Q: The target is phosphohistidine phosphatase from Arsenicicoccus: MTNPQRTLVLMRHAEAGHGAGGDHDRPLTSQGRSDARAAGRWLAEEVGELDLVLVSSARRTRETWREAADAGAAARDVQASDEVYDAGLDELLAAVSHLPDKARAVLVLGHAPGIPMLAHVLASADGPADVREALDHGFPTATICRFGVERDWLDVGAATIDLLQVTIPRG

The starting nanobody, numbered sequentially along its chain, is: QVQLVESGGGLVQAGGSLRLSCAASGFTGELLVAYWYRQAPGKEREWVAAILMSSNVKEYADSVKGRFTISRDNAKNTVYLQMNSLKPEDTAVYYCYVYESRSYWGQGTQVTVSA

Computed backbone of the complex, before any changes:
Amino acid sequence: MTNPQRTLVLMRHAEAGHGAGGDHDRPLTSQGRSDARAAGRWLAEEVGELDLVLVSSARRTRETWREAADAGAAARDVQASDEVYDAGLDELLAAVSHLPDKARAVLVLGHAPGIPMLAHVLASADGPADVREALDHGFPTATICRFGVERDWLDVGAATIDLLQVTIPRG
Amino acid sequence: QVQLVESGGGLVQAGGSLRLSCAASGFTGELLVAYWYRQAPGKEREWVAAILMSSNVKEYADSVKGRFTISRDNAKNTVYLQMNSLKPEDTAVYYCYVYESRSYWGQGTQVTVSA
Repeated sequence: MTNPQRTLVLMRHAEAGHGAGGDHDRPLTSQGRSDARAAGRWLAEEVGELDLVLVSSARRTRETWREAADAGAAARDVQASDEVYDAGLDELLAAVSHLPDKARAVLVLGHAPGIPMLAHVLASADGPADVREALDHGFPTATICRFGVERDWLDVGAATIDLLQVTIPRG
Repeated sequence: QVQLVESGGGLVQAGGSLRLSCAASGFTGELLVAYWYRQAPGKEREWVAAILMSSNVKEYADSVKGRFTISRDNAKNTVYLQMNSLKPEDTAVYYCYVYESRSYWGQGTQVTVSA
């Protein structure tokens, strides 16, 4: 029996400024909003409708998703998650492994260093070498990684999924 | 019994430099990722720098980019943070964090930058 392919998308929030509140309340800059809109167009074109967006509860990540959605990114469900905010690698791996079985295309929208390091840890050696090299050159704000996942979410771990695209949208 | 031993903190005047070390021992596998975090009095802990141990990929918080350099010596299982052009705003307890099969935290080393 052939299981349907799943898609995992990892994204770092767009450029953020300094807020009056603490770190959790930092807003996007105007450049960050433009980049998030570019990310939204890319998501709409390259990924299509997401079943779930798991977005950090921080303002800058929620604003990144809002701008992306306004520009065309679509999702069936969007959940703000305190677990993704300021998450270490353990917390992010757990979040991915506990994704609903029914969700086929999932975006996790979070922060450095967690999201960049998760992308590096999950990527198998079997993906395109030029895409892996692009990931090795950095993970600036708004970077998006798309993975092909040929297993249940519970079985996702280090080096188990294929990194297929890396893009750094700029508006 | 995993241990992370941080060192290199201290008092320095603005514009000066310090080099932090985090020596990891007791791991049975290879370290995958290492991070430096910091926490200033009255503030939330914030990420400073990260390094992927196998490929030497590095990431930095905007507030330290250009001034701080993370590095590693895999033969010694040691991670470094070179901090140049220090500012009073860099005053904090600096924590080493590593991931091998789960996360481990060091106890921290104090960095104080006087005006």

A: Nothing here is measured; every structure and every effect on binding is a model's prediction.

Q: Does S103V reduce the binder's affinity for the target?

A: No, predicted affinity seems steady. Ser103, in the binder's CDR3, hydrogen-bonds to target Asp90 through both side chain and backbone. Valine rests against Asp90 without either bond, and binder Ala50 loses target Met117, so these contacts appear dispensable here. Serine stays.

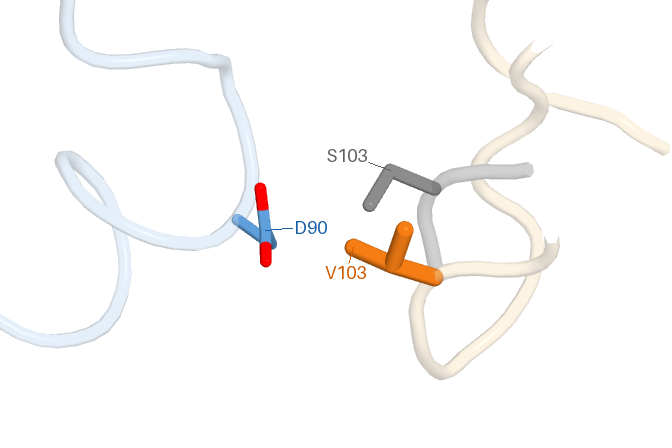
S103V beside target Asp90, with the old side chain gray, the new one orange and target residues blue. Here and below, any dashes link polar atoms that lie close in one sampled model; a bond that most other predictions lack is treated as absent in the text.

Q: Would Y97F strengthen how the binder grips the target?

A: No, predicted binding stays roughly where it was. Tyr97 in CDR3 hydrogen-bonds to the backbone of target Leu89, whereas phenylalanine, lacking the hydroxyl, only grazes target Gly88. The bond apparently adds little, and the running best is unchanged.

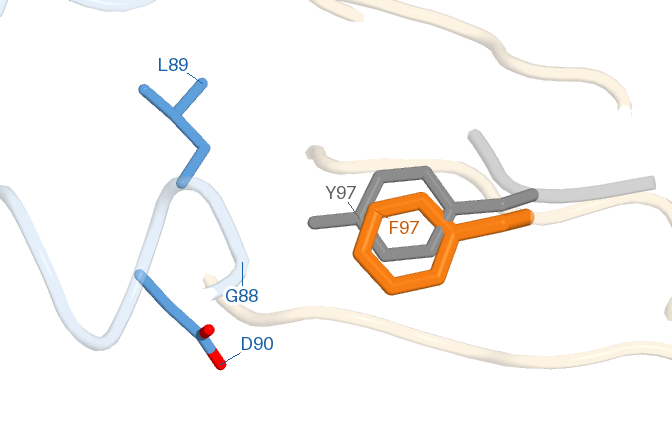
Y97F near target Gly88, Leu89 and Asp90.

Q: Before I put Y35R/S101K on the order sheet, does it hurt binding?

A: Yes, predicted binding suffers, and the candidate cannot be placed reliably on the target. Tyr35 in CDR1 lies against target Pro113 and Met117, while Ser101 in CDR3 has no lasting contact. Charged arginine may suit that nonpolar patch poorly, but the lysine could also be responsible. Both are dropped.

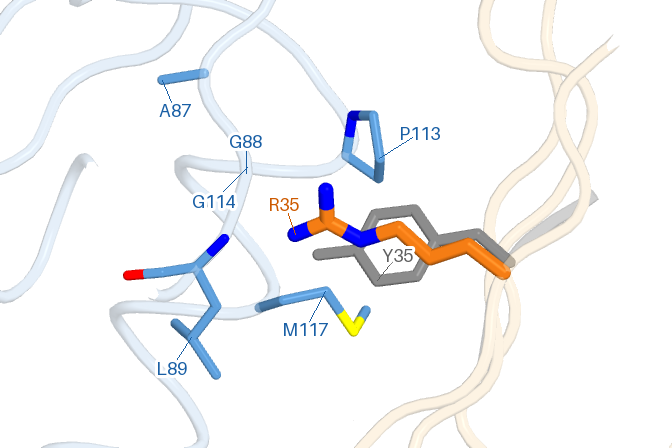
Y35R with target Leu89, Pro113 and Met117.

Q: Is N56S/Y99W likely to make the binder stickier?

A: Yes, it is predicted to be stickier. In CDR3, Tyr99 sits against target Leu89, Asp90 and Leu93. Tryptophan keeps both leucines, reaches target Val121 and hydrogen-bonds to Asp90. Binder Leu52 also gains Met117 as Ala50 loses it.

Position 56 in CDR2 makes no consistent contact either way, so the larger ring is the likelier cause, though no candidate separates the two. Both substitutions enter the running best.

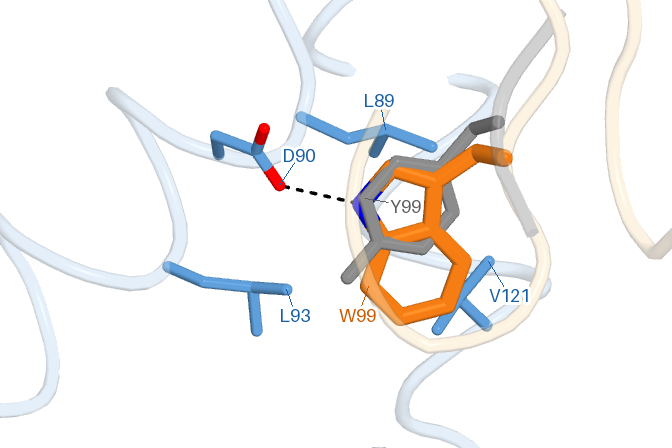
Y99W among target Leu89, Asp90, Leu93 and Val121.

Q: Does L52R reduce affinity?

A: Yes, computed affinity decreases. Leu52 in CDR2 leans on target Met117 and His120. Arginine keeps both and adds a hydrogen bond to the backbone of target Leu135, while binder Tyr35 picks up Met117. Partly burying a long, charged side chain may cost more than these contacts repay. Leucine stays.

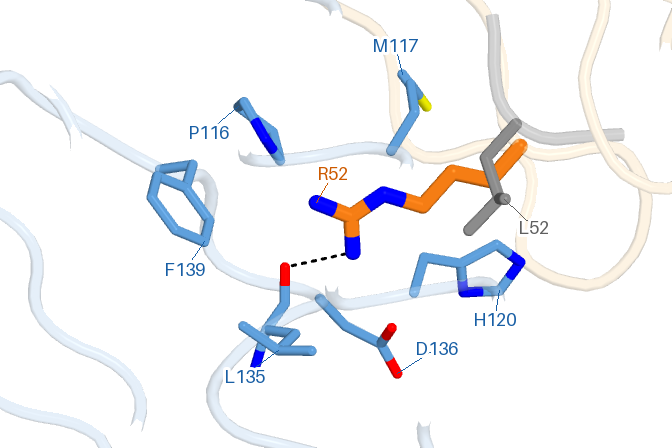
L52R near target Met117, His120 and Leu135.

Q: Would V57Y strengthen the grip?

A: Yes, it strengthens modelled binding. Val57 in CDR2 touches target Asp136, while tyrosine spreads across target Pro116, Met117, Gly138 and Phe139. A broad ring plausibly covers this largely nonpolar surface better than valine can. Although binder Asp62 loses a salt bridge with target Arg26, the candidate becomes the running best.

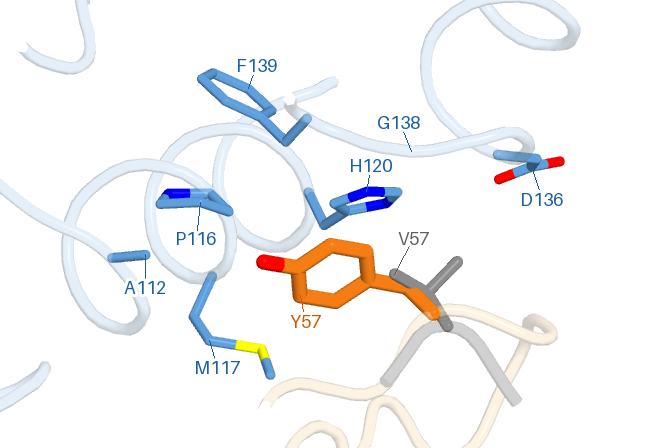
V57Y with target Pro116, Met117, Asp136, Gly138 and Phe139.

Q: Before I order A34T, does it hurt binding?

A: Yes, binding is predicted to suffer. Neither residue at this CDR1 position holds a contact with the target, and neighbouring Tyr35 even gains Met117, so the contacts don't explain the result. Threonine might fit the nanobody's own fold less well. Alanine stays.

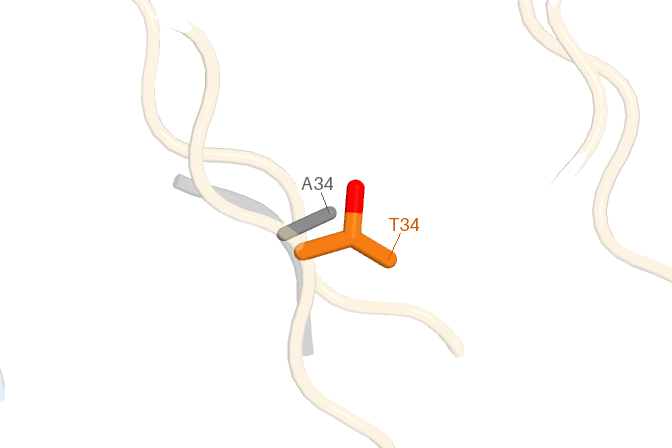
A34T, with no target residue close enough to draw.

Q: Is L32T/R102V likely to make the binder stickier?

A: No, the prediction is less sticky. Leu32 in CDR1 has no stable contact at this stage, and threonine just brushes target Val121. In CDR3, arginine and valine at 102 both skim Asp90, and Tyr35 again gains Met117. These small shifts don't account for the decline or point to either substitution. Neither is kept.

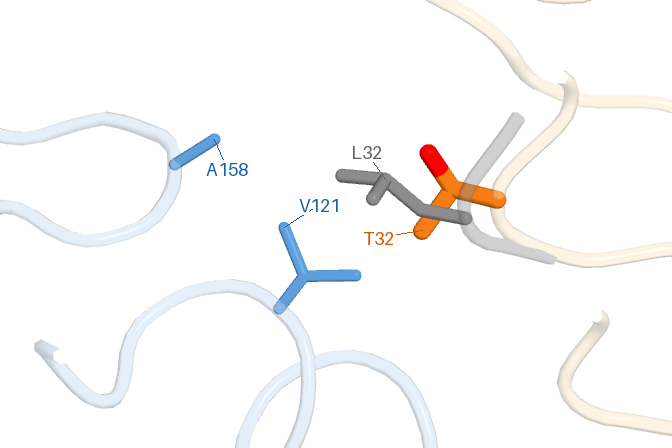
L32T near target Val121 and Ala158.

Q: Does L52P reduce affinity?

A: No, predicted affinity increases. Proline keeps leucine's contacts with target Met117 and His120. Elsewhere in the binder, Tyr35 and Ala50 gain Met117, and Trp99 reaches target Ala158. The compact, rigid ring may shape CDR2 so that the surrounding surface seats more closely. This candidate is now the running best.

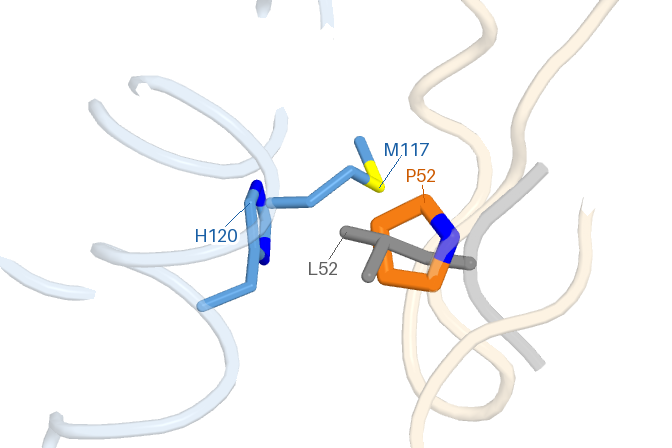
L52P against target Met117 and His120.

Q: Would P52S strengthen the grip?

A: No, it sharply weakens the predicted grip. Serine keeps target His120 but loses Met117. Binder Ala50 loses Met117 too, Glu59 leaves target Pro113, and Ser55 gives up its hydrogen bond to Asp136, which Ser56 now touches.

Taken with the arginine result, this suggests position 52 prefers a nonpolar side chain, ideally a compact, rigid one. Proline stays.

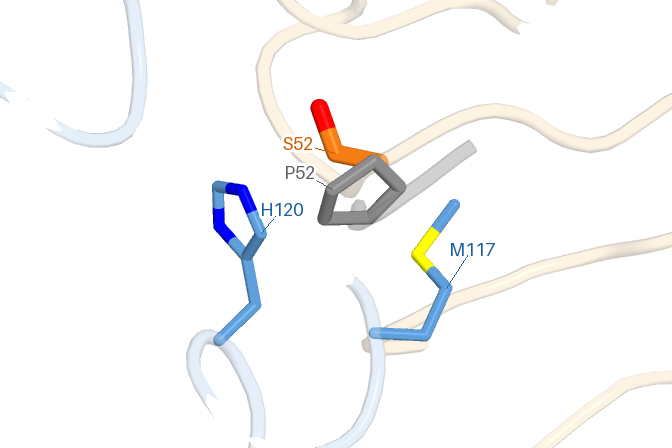
P52S beside target Met117 and His120.

Q: Before I order S55G, does it hurt binding?

A: No, it is essentially neutral in the predictions. Ser55 in CDR2 hydrogen-bonds to target Asp136, and glycine loses that contact. Binder Ser54 takes over the bond, which may explain the tolerance. The running best keeps Ser55.

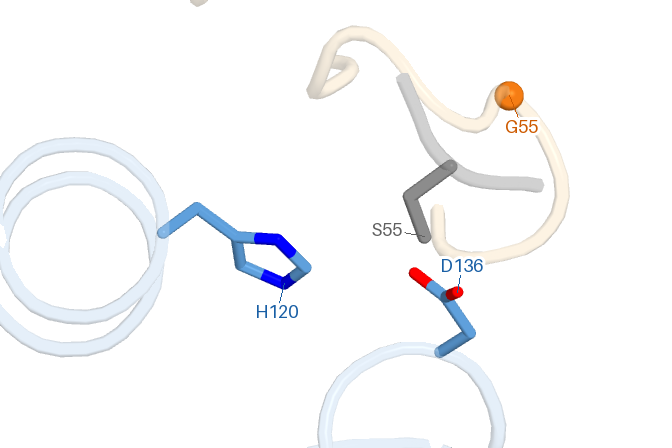
S55G near target His120 and Asp136.

Q: Is S103D likely to make the binder stickier?

A: No, it is expected to be less sticky. Aspartate keeps the backbone hydrogen bond to target Asp90 but replaces serine's side-chain bond with a nearby negative charge. Binder Val33 also loses Leu89, and Glu59 loses Pro113. Since valine is tolerated here in the starting design, repulsion is a likelier cause than the missing bond. Serine stays.

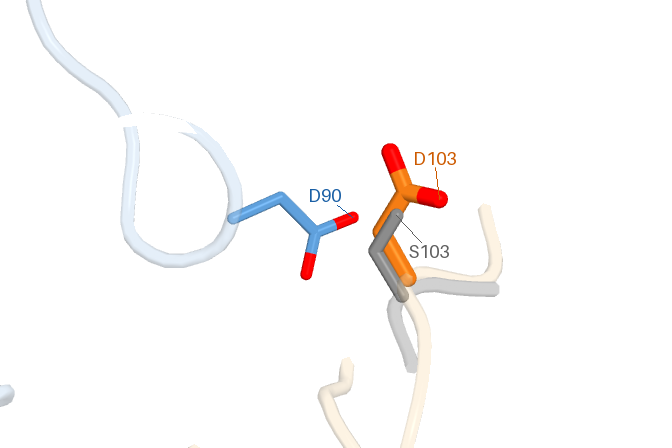
S103D beside target Asp90.

Q: Does A50L/W99F reduce affinity?

A: Yes, predicted affinity falls steeply, and no dependable binding arrangement emerges. Ala50 in CDR2 nestles against target Pro113 and Met117, where leucine may be too bulky. Trp99 spans target Leu89, Leu93, Val121 and Ala158 and hydrogen-bonds to Asp90; phenylalanine is smaller and cannot make that bond. Either or both could be responsible, and neither is kept.

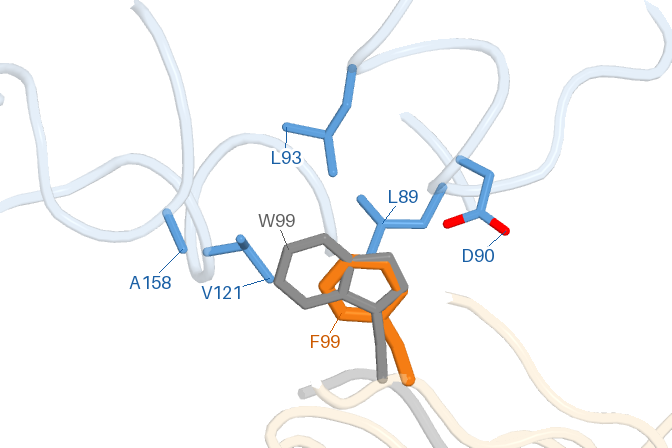
W99F with target Leu89, Asp90, Leu93, Val121 and Ala158.

Q: Would Y57D strengthen the grip?

A: No, the modelled grip is much weaker, and the binder's placement becomes uncertain. Tyr57 covers target Pro116, Met117, His120, Gly138 and Phe139. Aspartate removes the ring and would bring a negative charge to a mostly nonpolar patch near target Asp136. That fits tyrosine's advantage over valine, and tyrosine stays.

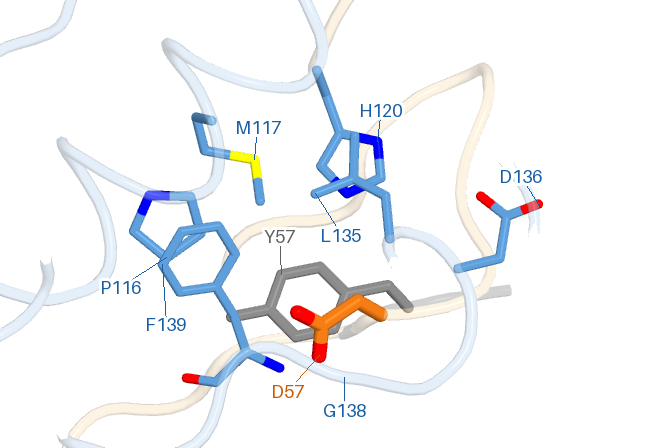
Y57D, laid onto the earlier design's pose, near target Pro116, Met117, His120, Asp136 and Phe139.

Q: Before I order Y97W, does it hurt binding?

A: No, the computed effect is essentially neutral. By now Tyr97 only grazes target Leu89 and Asp90. Tryptophan settles against Leu89, but binder Ser103 loses its backbone bond to Asp90. With phenylalanine also neutral, this position seems indifferent among these aromatic rings. Tyrosine stays.

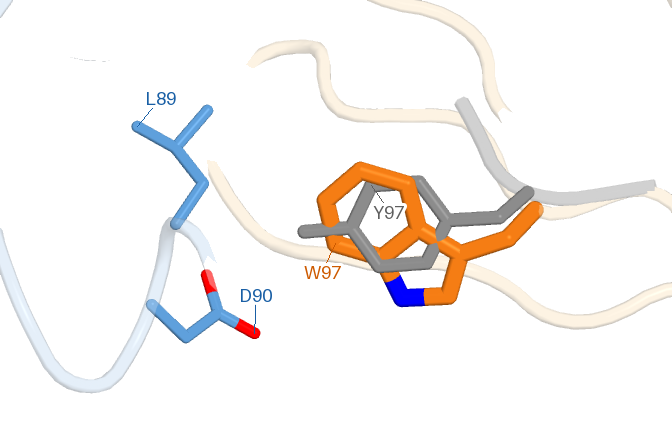
Y97W beside target Leu89 and Asp90.

Q: Is G29L likely to make the binder stickier?

A: No, it is predicted to be far less sticky, with no convincing position on the target. Gly29 in CDR1 has no regular target contact, so the interface offers no direct explanation. Glycine allows backbone angles that leucine disfavors, which the loop may need. Glycine stays.

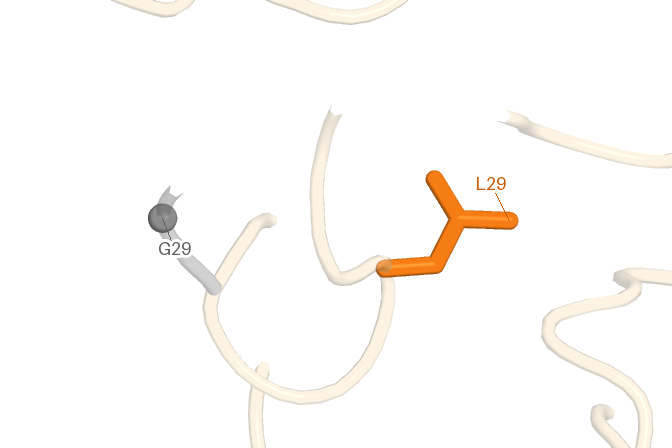
G29L laid onto the earlier design's pose, with no target residue close enough to draw.

Q: Which design comes out best overall?

A: The one carrying L52P/N56S/V57Y/Y99W, which has a confidently modelled interface and is predicted to bind far better than the start: QVQLVESGGGLVQAGGSLRLSCAASGFTGELLVAYWYRQAPGKEREWVAAIPMSSSYKEYADSVKGRFTISRDNAKNTVYLQMNSLKPEDTAVYYCYVWESRSYWGQGTQVTVSA

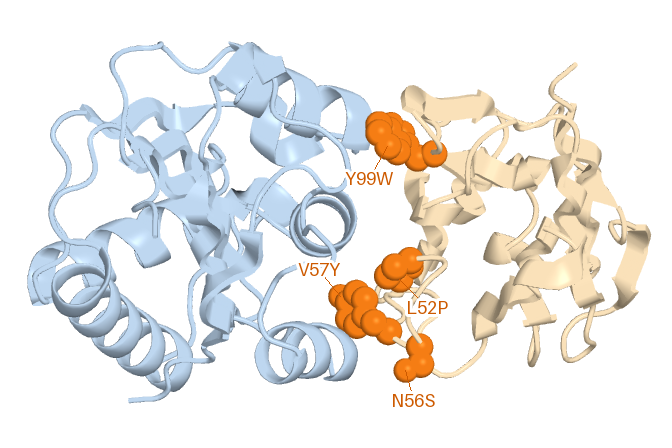
The final complex, with the target pale blue, the binder pale orange and side chains that differ from the start as orange spheres.

Q: What does this target want from a binder?

A: The predictions favor close, largely nonpolar coverage of two patches. Around target Pro113, Met117 and His120, they favor proline at binder position 52 and a broad aromatic ring at 57 that extends to target Phe139. Binder Val33, Tyr35, Trp47 and Ala50 complete that surface. Over target Leu89, Leu93 and Val121, they favor tryptophan at 99, which also hydrogen-bonds to Asp90, though that evidence comes from paired substitutions.

At the rim, binder Glu59 forms a salt bridge with target Arg12, which no candidate tests directly. Positions 55, 97 and 103 can each give up hydrogen bonds at little predicted cost.

The predictions argue against arginine or serine at 52, aspartate at 57 or 103 and, less certainly, charge at 35 or bulk at 50. They also favor keeping binder Gly29 and Ala34, which seem to matter without touching the target.